# Shaping an antibody Fv against a core-binding domain protein

The target is a core-binding (CB) domain-containing protein from Fibrobacteraceae.

Target sequence: MPQKSWSKAEEYIFSFLCIKQYVVPSLTVEEFLDFAQKSLPRLSKSSLKAKLSNVKHLLDSQKISNTIPLKPLRNFSKTNEDAIKDLIESFKLR

Starting heavy (HC) and light (LC) chains, each numbered sequentially: VH: EVKLQESGPSLVKPSQTLSLTCSVTGDSVTSNGWSWIRQFPGNRLEYMGFVIPNGNIIYNPSLKSRISITRDTSKNQYYLDLNSVTTEDTAVYYCANTALQYWGQGTTVTVSS VL: DIELTQSPATLSVTPGNSVSISCRASQSLSDFPAMQEVFWYQQKSHESPRLLIKYAGYLASGIPSRFSGSGSGTDFTLSINSVETEDLAVYFCQQTYNLHFTFGGGTKLEIK

Backbone model:
């Protein structure tokens, strides 16, 4: 199936879930993707995984040390970037 | 397998600083989040604070003026310092990862003159 | 602080019967319907707590299937189907909704 475009709300929700999982790492990557899909049922697991790779890139570029076991991908959206930056400040990761 | 072990004194006098060490094996102290929890007489649990993998620390606000959590990457250890203790700080102290999947055995600390 | 109220404080059961333990939060523990930020722990005498349930309903690795969790919003339940004598313990709920994690007061399960 073709990947559907993400809404701004979906990008913020997923960014929040990623930062929360970073702060309280309670799930494996596969468990996290299954969990996130319950909050974002319109999006495929492959789409969620690709977005997590974007989040890894964004955390790396902000020098937030992380162990996300995915190759970073640079094709992040502006909303994803803005959400991650805001959440980094809100969770005091810097 | 990740293993955690607390160490430190079992008796501390009021007004002194309680200092505990957690030794981590099976994971790097910088690869996970790590926490201190205590259990009072009567079973009540309190989450004291944790260090995030990037080194930033989140403290329980009720303890924020008295608590310090630090880590030493060369020894693969992290630490609790609790200042100005009273008898109300008598508890079993646990180290654990932030998600509380791996726990140390716990160490009993009594605050008494 | 988010308060978690567990009930009952003590529960006595004959092996083979089923029990439920309640955890009520002072505010909703979910911003999203699928994300219920409650964890459950078992603590046997002279042992460290043991993780049973993640996110209200996800069984932790190695935990017997007779344990289950449910609930949403402010009301959460740990269920033990067909209690065994080894289940003698104190059970705690915990919230992770905010970064000031809090525990319930515990429920002691006794075996008749």
């Amino acid at each position: 199936m073709p990947q559907k475009s993400w809404s701004k709300a979906e990008e913020y929700i997923f960014s929040f879930l990623c930062i929360k999982q970073y702060v309280v790492p309670s799930l494996t990557v596969e468990e996290f993707l299954d969990f996130a899909q319950k909050s974002l049922p319109r999006l495929s697991k492959s789409s969620l995984k690709a977005k997590l790779s974007n989040v890894k890139h964004l955390l790396d570029s902000q020098k937030i040390s992380n162990t996300i076991p995915l190759k970073p991908l640079r094709n992040f959206s502006k909303t994803n970037e803005d959400a991650i930056k805001d959440l980094i400040e809100s969770f005091k990761l810097r | 397998e990740v293993k955690l072990q607390e160490s430190g004194p079992s008796l501390v006098k009021p007004s002194q600083t309680l200092s505990l060490t957690c030794s981590v094996t099976g994971d790097s102290v910088t690869s996970n989040g790590w926490s201190w929890i205590r259990q009072f007489p009567g079973n009540r649990l309190e989450y004291m604070g944790f260090v995030i993998p990037n080194g930033n620390i989140i403290y329980n606000p009720s303890l924020k003026s008295r608590i310090s959590i630090t880590r030493d990457t060369s020894k693969n250890q992290y630490y609790l310092d609790l200042n100005s203790v009273t008898t109300e700080d008598t508890a079993v102290y646990y180290c654990a990862n932030t998600a509380l999947q791996y726990w140390g055995q716990g160490t009993t600390v009594t605050v008494s003159s | 602080d988010i308060e978690l109220t567990q009930s009952p404080a003590t529960l006595s059961v004959t092996p083979g019967n089923s029990v439920s333990i309640s955890c009520r939060a002072s505010q909703s523990l979910s911003d999203f319907p699928a994300m219920q930020e409650v964890f459950w722990y078992q603590q046997k005498s002279h042992e460290s707590p043991r993780l049973l349930i993640k996110y209200a309903g996800y069984l932790a690795s190695g935990i017997p299937s007779r344990f289950s969790g449910s609930g949403s919003g402010t009301d959460f339940t740990l269920s033990i189907n067909s209690v065994e004598t080894e289940d003698l313990a104190v059970y705690f709920c915990q919230q992770t909704y905010n970064l000031h994690f809090t525990f319930g007061g515990g429920t002691k399960l006794e075996i008749k």

Every structure and binding effect described here is a computational prediction, not a measurement.

## 1. LC F39L

LC F39, in CDR-L1, rests against target S26. With leucine there, the design is predicted to bind far worse than the starting sequence, our initial reference. Leucine finds no steady partner, and contacts fall away even in CDR-H2, suggesting that the ring helps seat the whole Fv.

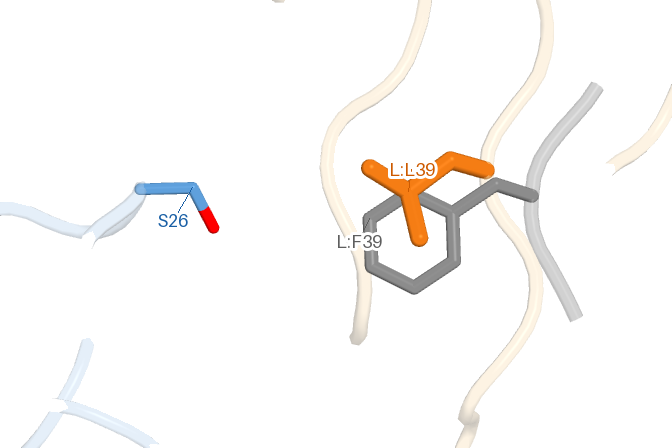
LC F39L beside target S26, with the old side chain gray, the new one orange and target residues blue. Only one of the repeated predictions is pictured each time, with dashes for its possible hydrogen bonds; the text follows the consensus of the predictions, so the two can differ.

## 2. LC Y58W + LC T96E

LC Y58, in CDR-L2, lies against target F35 and K38, hydrogen-bonding to the latter; the backbone of LC T96, in CDR-L3, bonds to target K20. The pair is predicted to bind worse. Tryptophan extends to target E31 and D34, and glutamate forms a salt bridge with K20, but the K38 bond and the CDR-L3 backbone bonds to K20 vanish. Those losses may outweigh the gains.

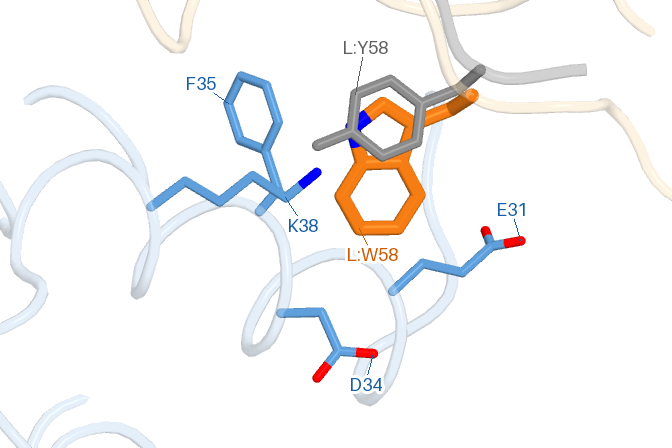
LC Y58W with target E31, D34, F35 and K38.

## 3. LC A34L

LC A34, in CDR-L1, touches target K38. Predicted binding is far worse with leucine. It meets target S39 instead, while framework residue LC K54 loses its salt bridge to target E31. The extra bulk probably shifts the light chain against this helix.

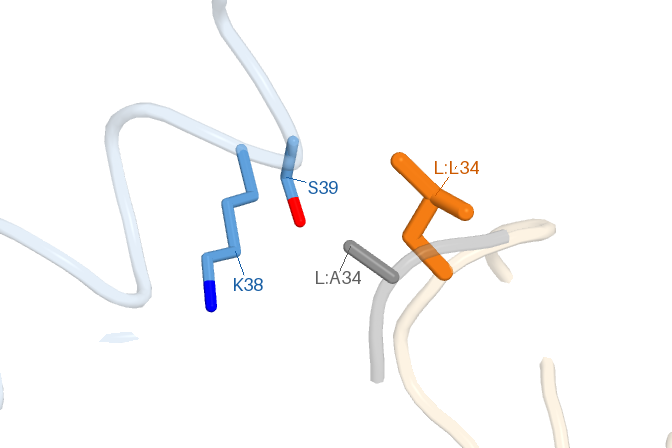
LC A34L with target K38 and S39.

## 4. HC S31E + HC N54L

HC S31, in CDR-H1, grazes target T67. HC N54, in CDR-H2, hydrogen-bonds through its backbone to target Y22 and also bonds to the backbone of target L93. This variant is predicted to bind worse. Glutamate stays peripheral, while leucine trades the bonds for packing against target I64 and L93, plausibly the costlier change.

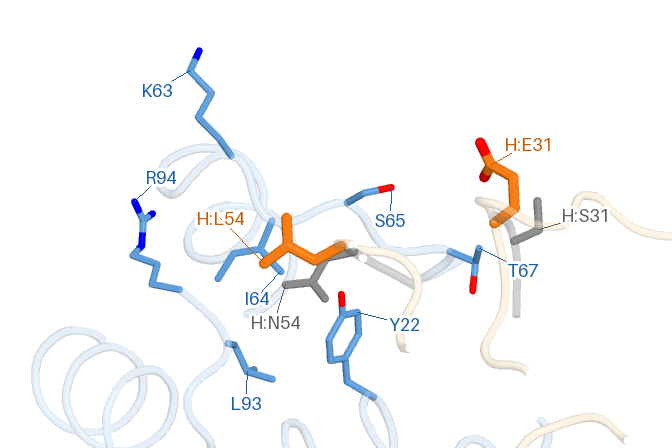
HC S31E + HC N54L near target Y22, I64, T67 and L93.

## 5. LC Y58R + LC T96N

These swaps replace the tyrosine on target F35 and K38 and the threonine bonded to target K20. Together they are expected to bind worse. Asparagine preserves the backbone bond and arginine still meets F35, but its positive charge lies near K38, making repulsion a likely contributor.

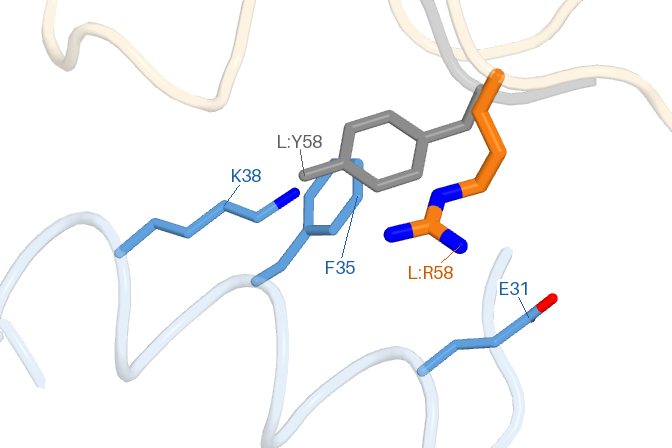
LC Y58R with target E31, F35 and K38.

## 6. HC Q101T

HC Q101, in CDR-H3, hydrogen-bonds to the backbone of target S26. The threonine variant is predicted to bind worse. The new residue holds no lasting contact and, although polar, is probably too short to span the gap.

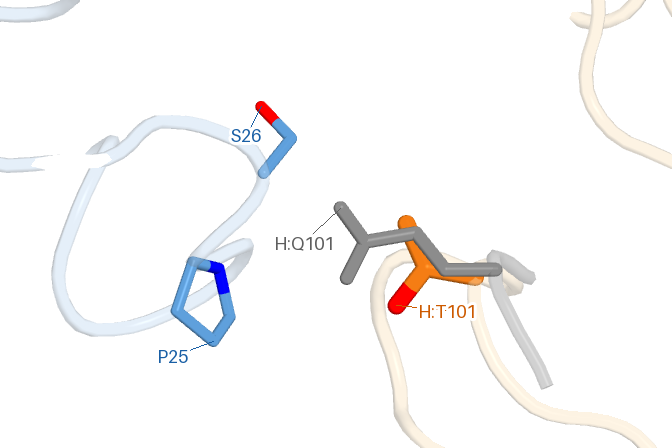
HC Q101T with target P25 and S26.

## 7. HC N56D

HC N56, in CDR-H2, hydrogen-bonds to the backbone of target K92. Aspartate makes predicted binding far worse. It only skims target K92, L93 and R94, and HC I52 loses target Y22 and V23. Unlike an amide, a carboxylate cannot donate a hydrogen bond and is costly to strip of water, which may explain the drop.

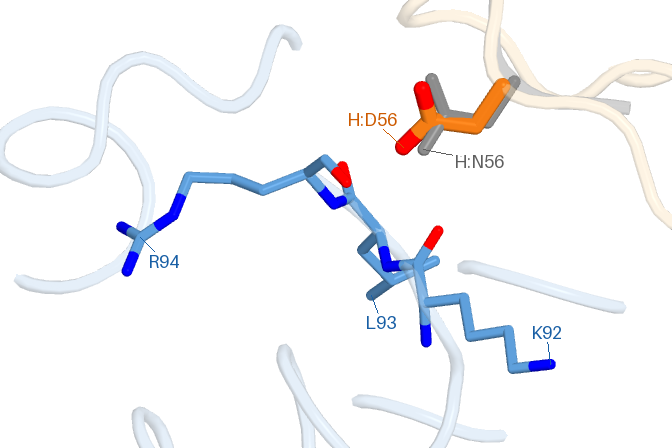
HC N56D with target K92, L93 and R94.

## 8. HC N54W + HC T98W

HC N54 bonds to target Y22 and L93, while HC T98, in CDR-H3, touches target V24. With both tryptophans, the Fv is predicted to bind far worse. No reliable bound arrangement emerges, so crowding by either ring remains a conjecture.

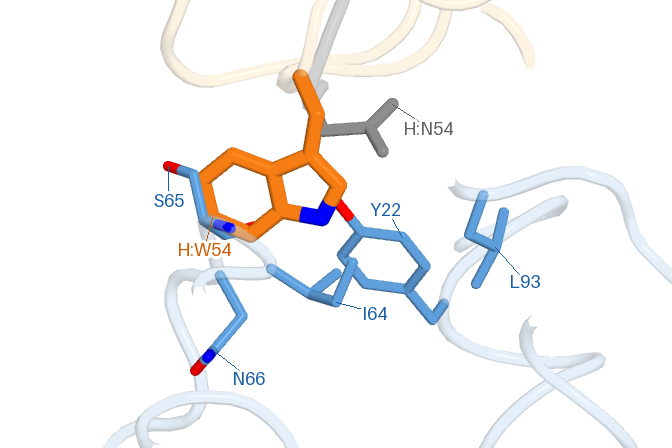
HC N54W laid onto the reference pose, near target Y22, I64 and L93.

## 9. HC A99S + HC Q101R

In CDR-H3, HC A99 sits against target S26 and HC Q101 bonds to its backbone. The prediction is for worse binding. Serine keeps its contact, but arginine settles on nothing, and LC Y55 also loses its bond to S26. A looser hold on this target loop seems responsible.

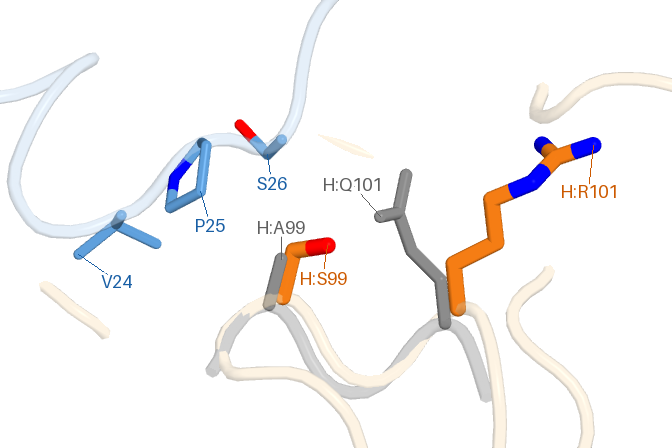
HC A99S + HC Q101R with target V24, P25 and S26.

## 10. HC T98V + HC A99S

These neighbors touch target V24 and S26, respectively. Swapping both is predicted to worsen binding. Valine moves to target P25 and serine adds a bond to the P25 backbone, while HC I52 loses target Y22. The contacts offer no clear explanation.

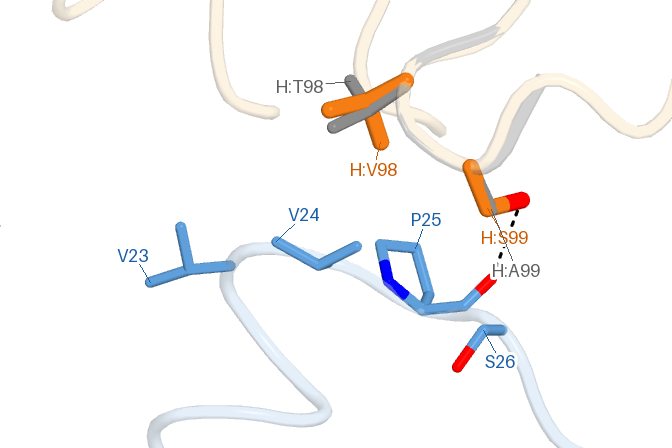
HC T98V + HC A99S along target V23 to S26.

## 11. HC N56V + LC M35L

HC N56 bonds to target K92; LC M35, in CDR-L1, nestles among target L17, K20 and F35. Computed binding is far worse. The complex cannot be placed with confidence. Branched leucine may fit poorly where flexible methionine lay, but this round does not separate the swaps.

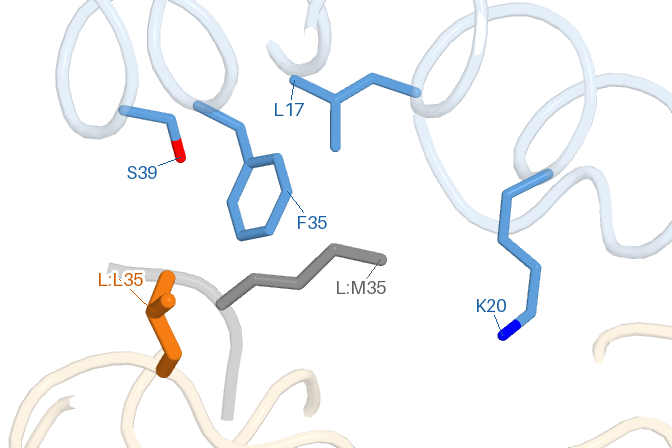
LC M35L laid onto the reference pose, among target L17, K20, F35 and S39.

## 12. HC Q101Y + LC F32L

HC Q101 bonds to target S26, and LC F32, in CDR-L1, covers target I13 and F16. The combination is predicted to bind worse. Tyrosine retains the bond and adds packing, whereas leucine keeps I13 but exchanges F16 for target L17. Losing the contact between aromatic rings is a plausible cause.

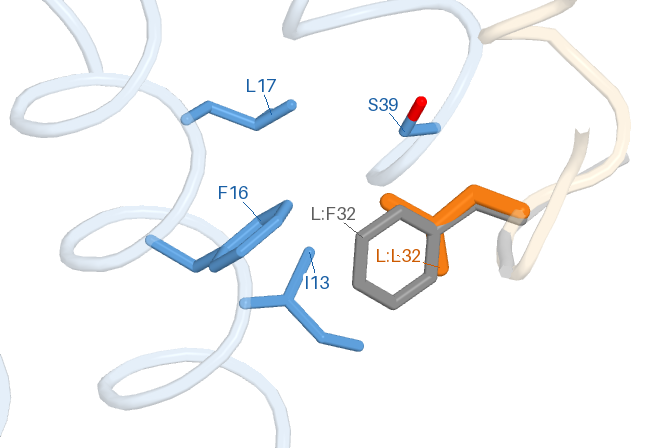
LC F32L with target I13, F16 and L17.

## 13. HC F50D + HC N54L

In CDR-H2, HC F50 leans on target V23, and HC N54 bonds to target Y22 and L93. This design is expected to bind far worse. Its placement is uncertain, but charge beside a hydrophobic valine could compound the loss of the amide.

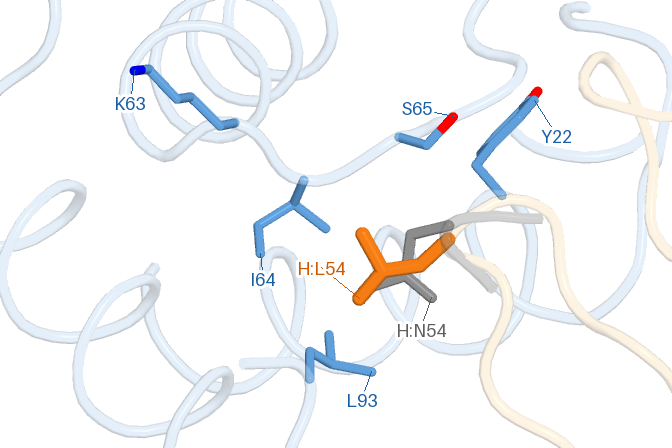
HC N54L near target Y22, I64 and L93.

## 14. LC Y58L

The tyrosine that contacts target F35 and hydrogen-bonds to target K38 now changes alone. The variant is predicted to bind better and becomes the reference. Leucine merely brushes target L27, so the contacts do not explain the gain, although the ring and its bond appear dispensable.

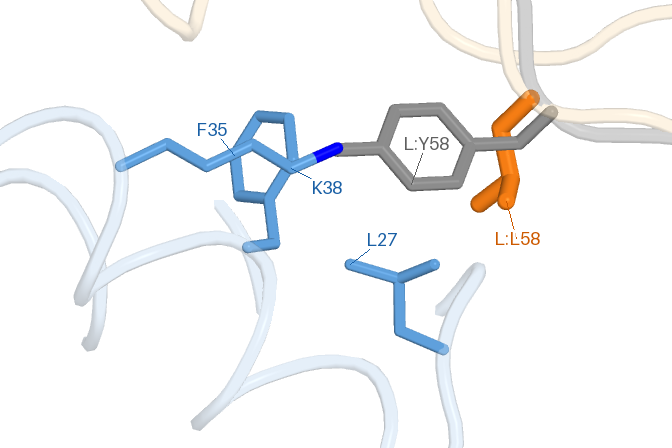
LC Y58L with target L27, F35 and K38.

## 15. HC N54D

With LC Y58L retained, aspartate replaces the asparagine bonded to target Y22 and L93. Predicted binding is worse. Aspartate touches L93 but makes neither bond. Since its shape is nearly the same, the amide's ability to donate a hydrogen bond probably matters.

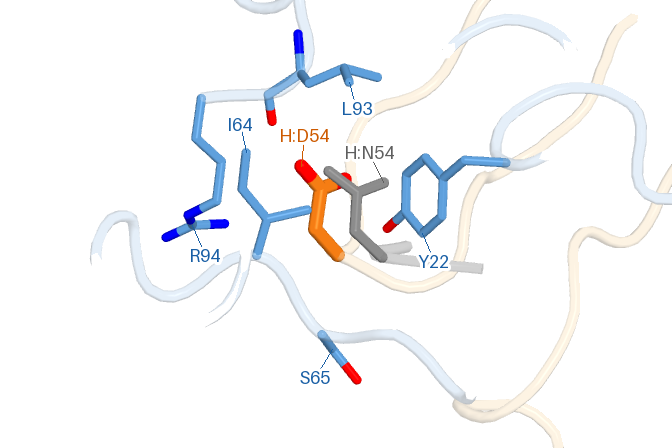
HC N54D near target Y22, I64, L93 and R94.

## 16. LC E37N

LC E37, in CDR-L1, forms a salt bridge with target K20. With asparagine the design is predicted to bind better, and the swap joins the reference. Asparagine hydrogen-bonds to K20, while LC D31 takes over the salt bridge and meets target F16; LC K54 also gains target L27. The shorter, neutral residue may let the loop settle more favorably around the lysine.

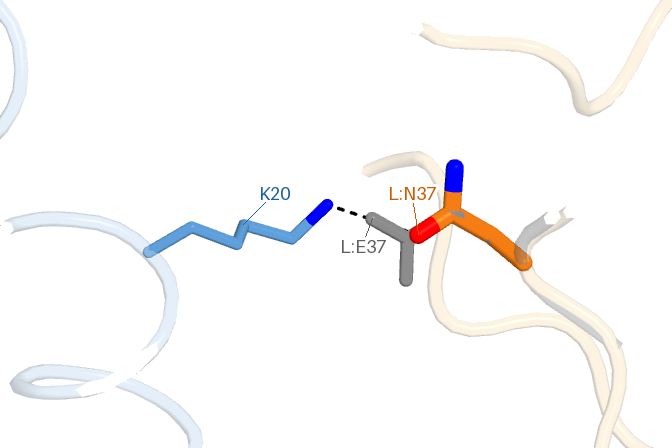
LC E37N with target K20.

## 17. HC I52L + HC N56V

In the current reference, HC I52 touches target V23 and HC N56 bonds to the target K92 backbone. The pair is predicted to bind better and is carried forward. Leucine spans target Y22 and V23, and valine rests on target L93. Elsewhere, HC A99 gains target V24 and P25 and LC L58 reaches target F35, though some contacts lapse, including the LC Y55 bond to target S26. Better hydrophobic packing probably compensates, but neither swap can be credited alone.

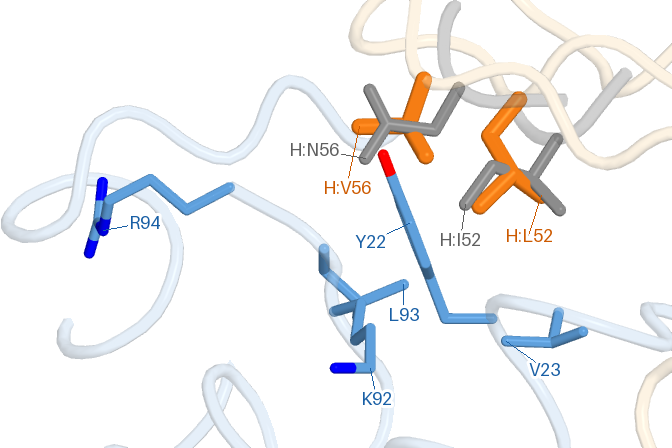
HC I52L + HC N56V with target Y22, V23, K92 and L93.

## 18. HC N54K

HC N54 now touches target I64 besides bonding to target Y22 and L93. The lysine variant is predicted to bind far worse. No dependable pose results; a long, charged side chain presumably cannot reproduce the compact amide's fit.

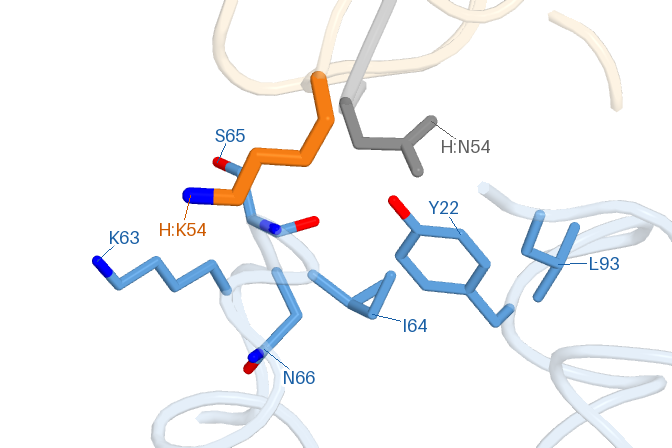
HC N54K laid onto the reference pose, near target Y22, K63, I64 and L93.

## What this target wants

The best design comes from round 17. It carries HC I52L + HC N56V + LC E37N + LC Y58L and is predicted to bind far better than the start, with a confidently modelled interface.

Final sequence: VH: EVKLQESGPSLVKPSQTLSLTCSVTGDSVTSNGWSWIRQFPGNRLEYMGFVLPNGVIIYNPSLKSRISITRDTSKNQYYLDLNSVTTEDTAVYYCANTALQYWGQGTTVTVSS VL: DIELTQSPATLSVTPGNSVSISCRASQSLSDFPAMQNVFWYQQKSHESPRLLIKYAGLLASGIPSRFSGSGSGTDFTLSINSVETEDLAVYFCQQTYNLHFTFGGGTKLEIK

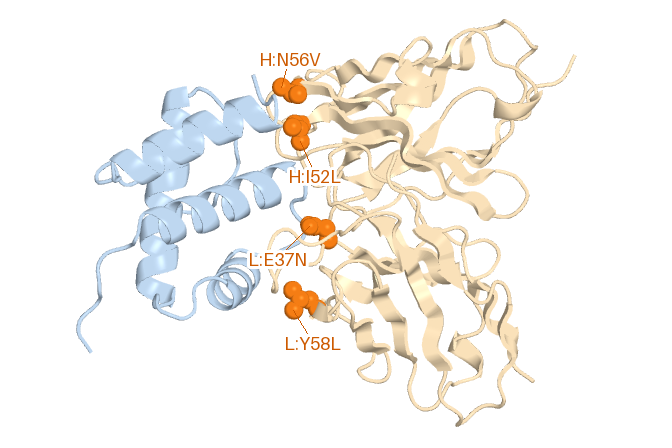
The final complex, with the target pale blue, the binder pale orange and side chains changed from the start as orange spheres.

Along the target's helices, the predictions favor a small residue at LC 34 and leucine at LC 58; paired swaps also suggest keeping aromatic LC F32 and flexible LC M35. Target K20 is best served by a neutral amide at LC 37, with LC D31 supplying the countercharge. At target S26, they favor the ring of LC F39 and a hydrogen-bonding residue with glutamine's reach at HC 101.

Around target Y22, V23 and L93, the preferred CDR-H2 places hydrophobic HC F50, L52 and V56 beside HC N54, an asparagine whose every replacement, alone or paired, gives worse predicted binding. The predictions discourage new charges in this loop, extra bulk at LC 34, smaller side chains at LC 39 or HC 101 and, more tentatively, positive charge beside target K38.